An arginine on a strand of the target, a GIY-YIG catalytic domain-containing protein, sits in a site rich in basic side chains and small polar ones. Against it lies a 74-residue minibinder with two helices. All structures and binding effects here are computed, not measured.

Target: MERVIYVGDAKDVIKRILTNHCRGNVEGSAFRKHVAESMGYKIKTTYRSSGSKKVRIDHPNPSEAEKKITAYIRSGKWKYVICDSYEEAHDFQWYVIERLKPLLNKDCKAWNSKNFQRCQILLNQLESSKALDCEQLKNALSGPGVYVFYHTENLNYLGDK

Starting binder: NLRELIRDILEEFEMFVRFMFQRFDEFFEDFASSGGPNGGDDEEFRKKFNAFMADIMDDFEEFMADVRRRFRNQ

The two are predicted to dock like this:
Amino acid sequence: MERVIYVGDAKDVIKRILTNHCRGNVEGSAFRKHVAESMGYKIKTTYRSSGSKKVRIDHPNPSEAEKKITAYIRSGKWKYVICDSYEEAHDFQWYVIERLKPLLNKDCKAWNSKNFQRCQILLNQLESSKALDCEQLKNALSGPGVYVFYHTENLNYLGDK
Amino acid sequence: NLRELIRDILEEFEMFVRFMFQRFDEFFEDFASSGGPNGGDDEEFRKKFNAFMADIMDDFEEFMADVRRRFRNQ
């Protein structure tokens, strides 16, 4: 059974999924960071000389840990919807989190919709869309929007291997 | 084996480069949004760009250190 794992927004949905979530590291993706923590990995925060935050997996072989996270994410499925603007997408994201209760979205905010009917339309479009993997997303039209990640595998058991 | 390690490193390098291009796009988009060349101080831009490039170089050196470590362990 597929579960709703994570919900996010972006100015460029396809780029965010393919560049930040389906590859990269935990610094570039809060989603990857949450997956890592759910697998039992520890996260280390340090600072660059510029003062910017550097976030890495605290592991003797971080590249191998990131590879496992990538494999998990690439074996899942995505749905998304393009919104009229990033501002709409950001508002709609909270509506989706409240309704779908994704496993990894830890923030809970009171959401008061100014566009409740619009959010209902967008959620219907999102839920009726075809679930796509990372390879299929390479050819998708992009724009500001909201995306949802689905997976069948539980996350609570891979950290010591 | 060595062949698989090299392939893995090349794939990771491609990913690193693509991620760096995204960071450049975001930097220049943030600059344009905050006033850009028409509204910004050239010295402030130069300071921000130098700090950004230092972060890029730090991350590249970190990547290369990891590559060197993996080769030593073969």

That arginine is target R48, and it meets D55 and D59 on the binder's second helix. The first helix lies along target K15, T19 and R23. Changes always refer to the binder, and each is made on the template, the best design so far.

## Design 1: F19V+R46E

Binding after F19V+R46E is predicted to be stronger. On the first helix, F19 rests against target T19, whereas the smaller valine only grazes target T19 and G24. Position 46, on the second helix, has no lasting contact either way, and binder E62 stops packing against target R56. These contacts do not explain the gain. Both changes enter the template.

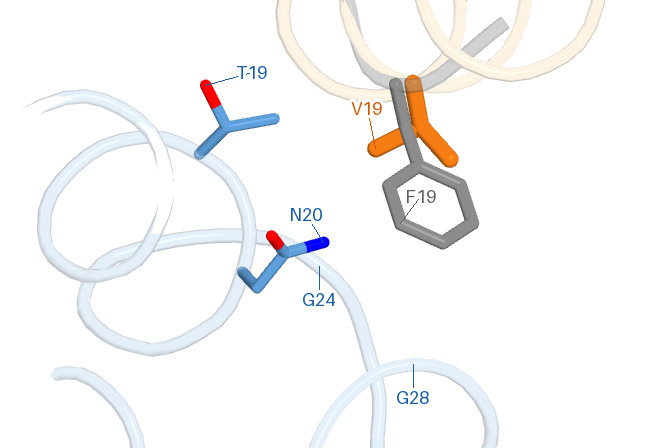
F19V near target T19, N20, G24 and G28, with the old side chain gray, the new one orange and target residues blue. Throughout, dashed lines are the polar contacts of just the one model drawn; the discussion ignores those that don't recur across predictions.

## Design 2: R23E+D59P

What R23E+D59P does to predicted binding is weaken it greatly. No reliable bound arrangement emerges. Binder R23, on the first helix, sits near the like-charged target R48, so an acid there looks reasonable. Proline, however, removes D59's salt bridges to target R48 and R56 and may distort the second helix.

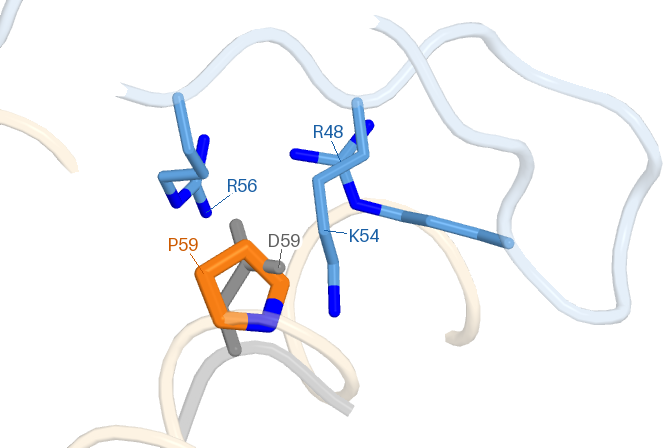
D59P overlaid on the template's pose, with target R48, K54 and R56.

## Design 3: D58L+E62Q

In silico, the D58L+E62Q variant's affinity falls far below the template's. Its placement on the target is uncertain. In the template's second helix, D58 pairs with target K54, and E62 with target K54 and R56. Neutral replacements cannot form those salt bridges, which probably matters on so basic a surface.

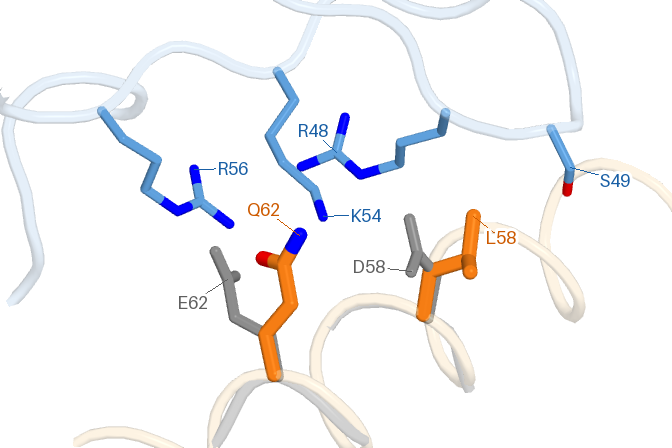
D58L+E62Q overlaid on the template's pose, with target R48, S49, K54 and R56.

## Design 4: D55Q+R69N

Relative to the template, D55Q+R69N makes the modelled interaction much weaker. The complex cannot be placed with confidence. D55 lies against target R48 and hydrogen-bonds to target S50 and S52, while R69, farther along the helix, bonds to target N61. Glutamine is longer than aspartate and uncharged, so it may suit the serines poorly.

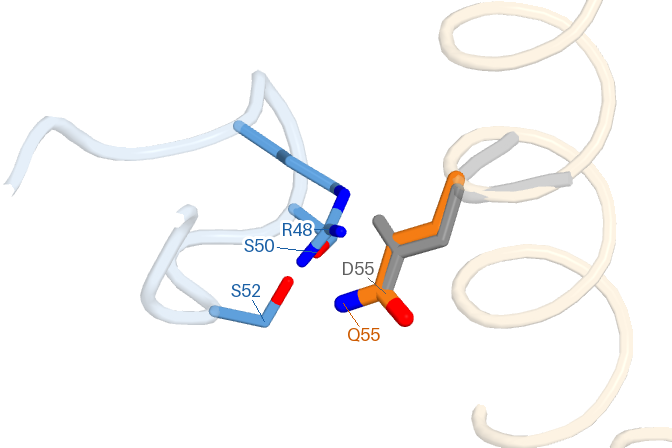
D55Q overlaid on the template's pose, with target R48, S50 and S52.

## Design 5: D58R+E62Q

Binding after D58R+E62Q is expected to be far weaker. Again there is no dependable bound model. Both acids facing target K54 are gone, and arginine may add repulsion. Because leucine at 58 fares badly with the same partner change, the damage cannot be pinned on the charge reversal.

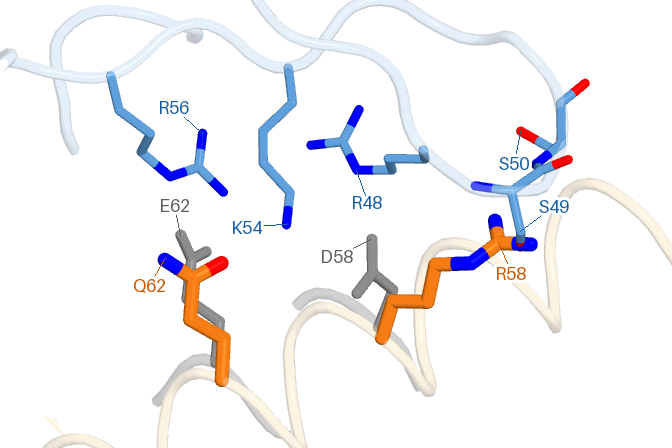
D58R+E62Q overlaid on the template's pose, with target R48, S49, S50, K54 and R56.

## Design 6: R23D+D59E

The predicted effect of R23D+D59E is to weaken binding sharply. The binder finds no convincing position. Glutamate keeps the charge that D59 offers target R48 and R56, but reaches farther. Either length matters there, or an acid at binder position 23 is harmful despite the nearby target R48.

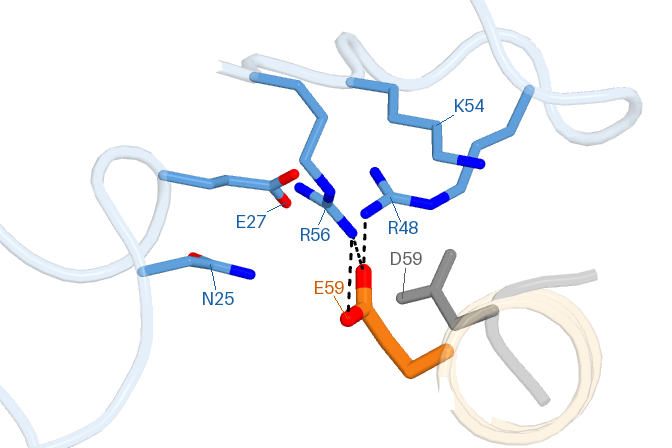
D59E with target N25, E27, R48, K54 and R56.

## Design 7: M15T+E62P

In silico, the M15T+E62P variant's affinity declines relative to the template. On the first helix, threonine preserves methionine's contact with target R23. Proline only brushes target K54, giving up E62's salt bridges, and binder D66 loses its hydrogen bond to target S63. Binder D59 gains a salt bridge and D58 a backbone hydrogen bond with target K54, perhaps cushioning the loss.

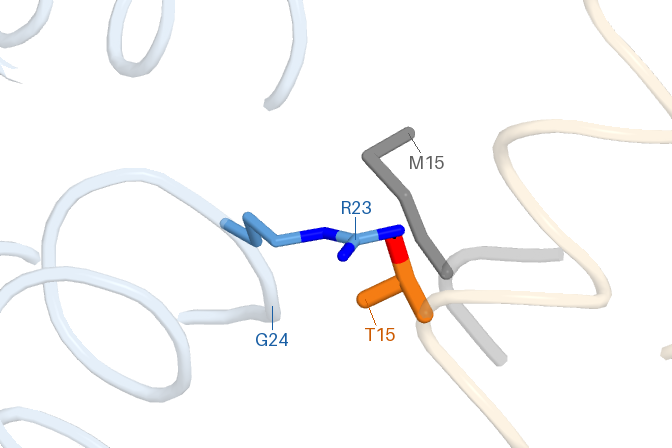
M15T with target R23 and G24.

## Design 8: Q22L+D25Q

Compared with the template, Q22L+D25Q makes the computed interaction weaker. On the first helix, Q22 leans on target K15 and hydrogen-bonds to target N20. Leucine settles against target T19, but its side chain cannot hydrogen-bond. D25's faint contact with target K15 also disappears. This patch seems to favor polar partners.

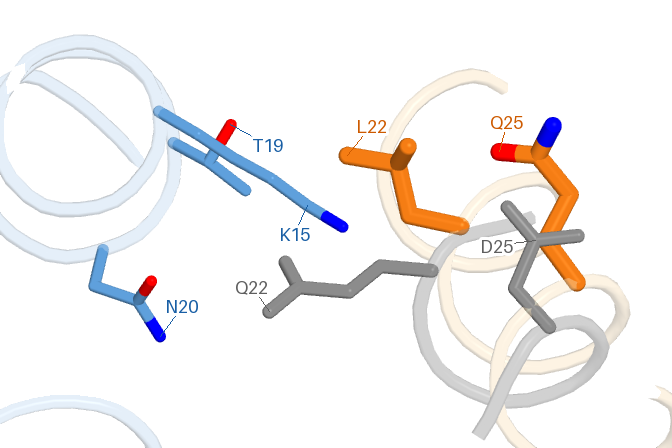
Q22L+D25Q with target K15, T19 and N20.

## Design 9: D55M+E62Q

Binding after D55M+E62Q is predicted to be much weaker. No trustworthy complex forms in the model. Methionine is a poor substitute for D55's hydrogen bonds to target S50 and S52, and glutamine removes the charge facing target K54 and R56. Either loss could be responsible.

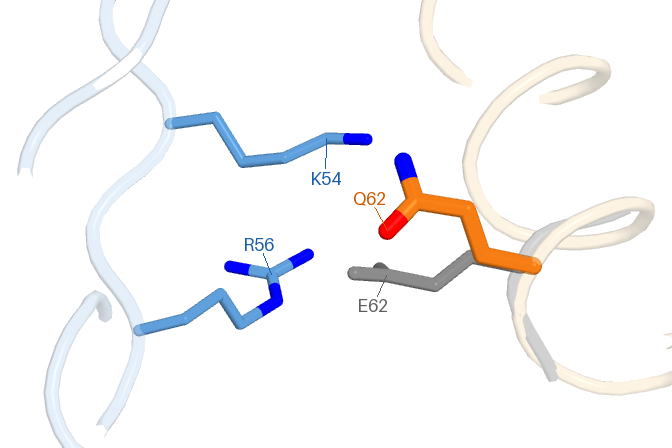
E62Q overlaid on the template's pose, with target K54 and R56.

## Design 10: A51L+D59Y

What A51L+D59Y does to modelled binding is weaken it severely. The bound geometry is unresolved. A51, on the second helix, only skims target S50, and leucine adds bulk there. Tyrosine puts a large neutral ring where D59 pairs with target R48 and R56, probably a poor match for their charge.

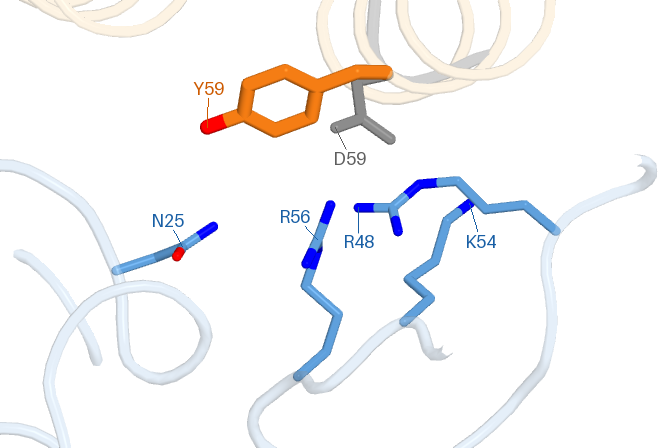
D59Y overlaid on the template's pose, with target N25, R48, K54 and R56.

## Design 11: R18Q+D59S

In silico, the R18Q+D59S variant's affinity drops far below the template's. Its docking is unreliable. On the first helix, glutamine removes R18's positive charge from beside target R23, which should be welcome. Serine, though, cannot form D59's salt bridges, so even a small residue at 59 may not suffice.

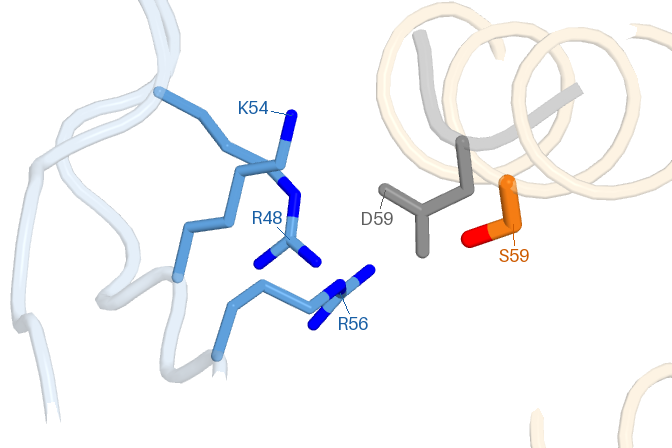
D59S with target R48, K54 and R56.

## Design 12: R18H+D58E

Relative to the template, R18H+D58E makes the predicted interaction stronger. Histidine stays against target R23 without arginine's like-charge pairing. The longer acid at 58 keeps the salt bridge to target K54, reaches target R48, and hydrogen-bonds to the side chain and backbone of target S49. Binder V19 also gains contact with target R23. Either change could help, and both are carried forward.

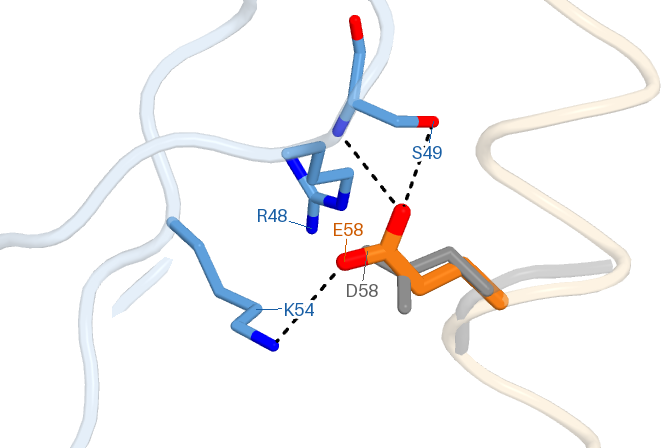
D58E with target R48, S49 and K54.

## Design 13: D55H+R70Y

Binding after D55H+R70Y is computed to be far weaker. Histidine touches and hydrogen-bonds to target R48 but loses target S50 and S52. On the same helix, tyrosine drops R70's slight contact with target S63. The binder shifts: its E12 replaces D8 at target K67, its R23 pairs with target E27, and its M15 and V19 leave target R23. The serine bonds may help hold it in register.

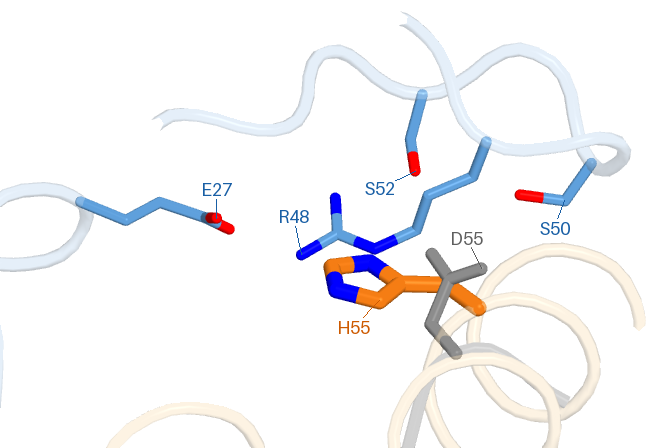
D55H with target E27, R48, S50 and S52.

## Design 14: E58D+R69Y

The expected effect of E58D+R69Y is to weaken binding greatly. The shorter acid still bonds to target S49 but no longer reaches target R48 or K54. Tyrosine loses R69's hydrogen bond to target N61, and binder E14 and V19 part from target R23. This fits a preference for glutamate at 58, though R69Y may share the cost.

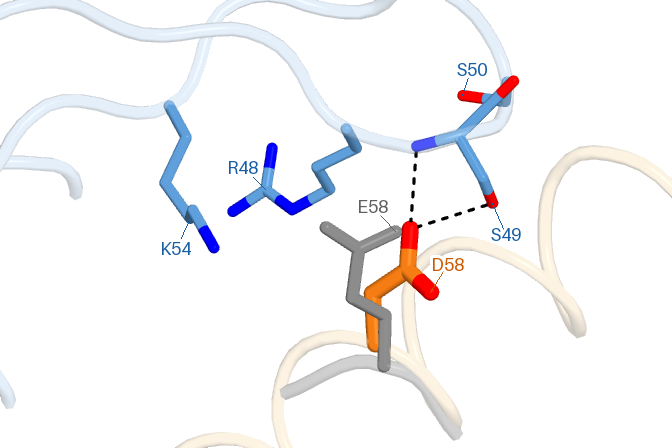
E58D with target R48, S49, S50 and K54.

## Design 15: E12D+Q22N

In silico, the E12D+Q22N variant's affinity improves over the template. On the first helix, E12 hardly reaches target S63, whereas aspartate hydrogen-bonds to it and pairs with target K67. Asparagine stays against target T19, trading Q22's contacts with target K15 and N20 for a bond to the T19 backbone.

Binder H18 also bonds to that backbone, M15 gains target G24, and E11 replaces D8 at target K67. Binder V19 leaves target R23, and E58 loses its salt bridge to target K54. The shorter side chains may seat the first helix better. Both join the template.

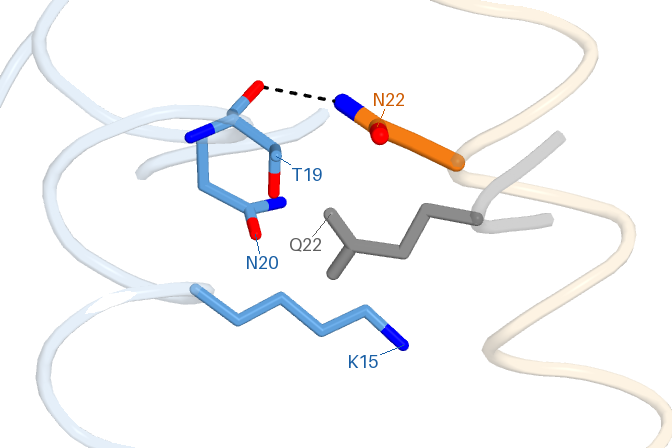
Q22N with target K15, T19 and N20.

## Design 16: D12F+R23P

Against the template, D12F+R23P makes the modelled interaction much weaker. Phenylalanine rests on target S63 but supplies neither D12's hydrogen bond nor its salt bridge to target K67. Proline removes the positive charge near target R48, yet may bend the first helix. Binder H18 loses target T19, and M15 loses target G24. Target E64 gains a salt bridge with binder R70 but also a like-charged neighbor in D8.

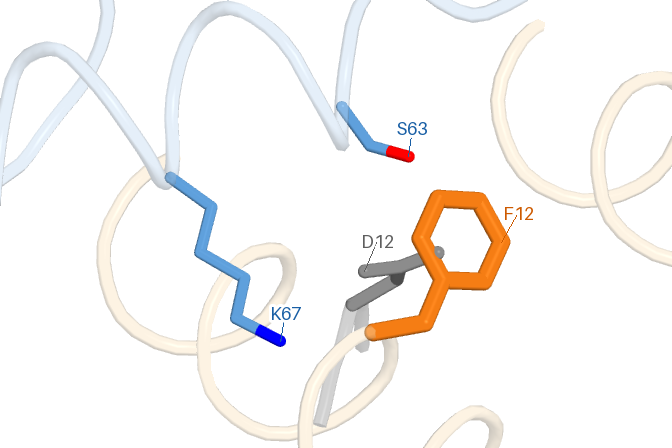
D12F with target S63 and K67.

## Design 17: P37R+D42A

Binding after P37R+D42A is predicted to be about the same. Position 37 lies in the binder's loop and 42 on its second helix. Neither holds a lasting target contact before or after, which likely explains the indifference. The template stays as it is.

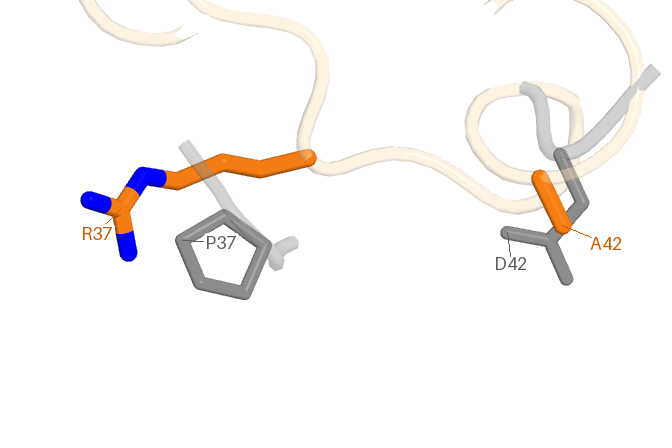
P37R+D42A with the old binder overlaid on the new pose and no target residue close enough to draw.

## The resulting binder

The best overall is design 15, carrying E12D+R18H+F19V+Q22N+R46E+D58E. Its predicted binding is far stronger than the starting binder's, and its interface is modelled with confidence.

Final binder: NLRELIRDILEDFEMFVHVMFNRFDEFFEDFASSGGPNGGDDEEFEKKFNAFMADIMEDFEEFMADVRRRFRNQ

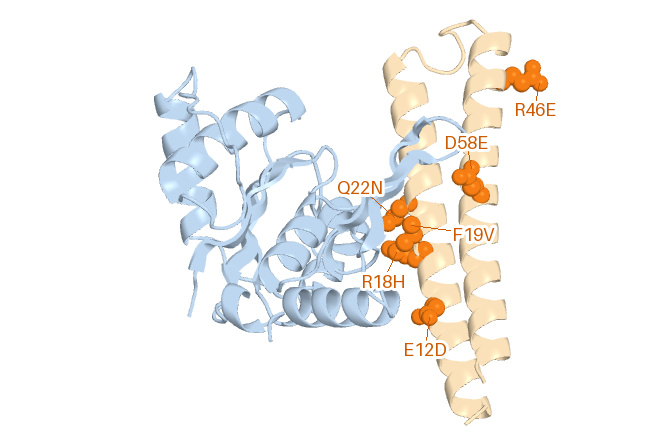
The whole final complex, with the target pale blue, the binder pale orange and side chains that differ from the start as orange spheres.

## What this target wants

The predictions favor an acidic face on the binder's second helix. Aspartate at 55 engages target R48, S50 and S52, and glutamate at 58 reaches target R48 and S49. Aspartate at 59 pairs with target R48 and R56, and glutamate at 62 with target K54 and R56.

On the first helix, they favor acids at 11 and 12 for target K67, with the short D12 also bonding to target S63. H18 and N22 supply polar groups for the backbone of target T19, while M15 and V19 give nonpolar contact around target G24. Binder E14 and D25 complement target R23 and K15.

The predictions argue against neutral or basic replacements on the acidic face, and against prolines in the helices. Even a charge-preserving swap calls for care, since length appears to matter. Every design replacing binder R23 also fares badly, despite its proximity to target R48. All changes come in pairs, so these preferences for single positions remain inferences.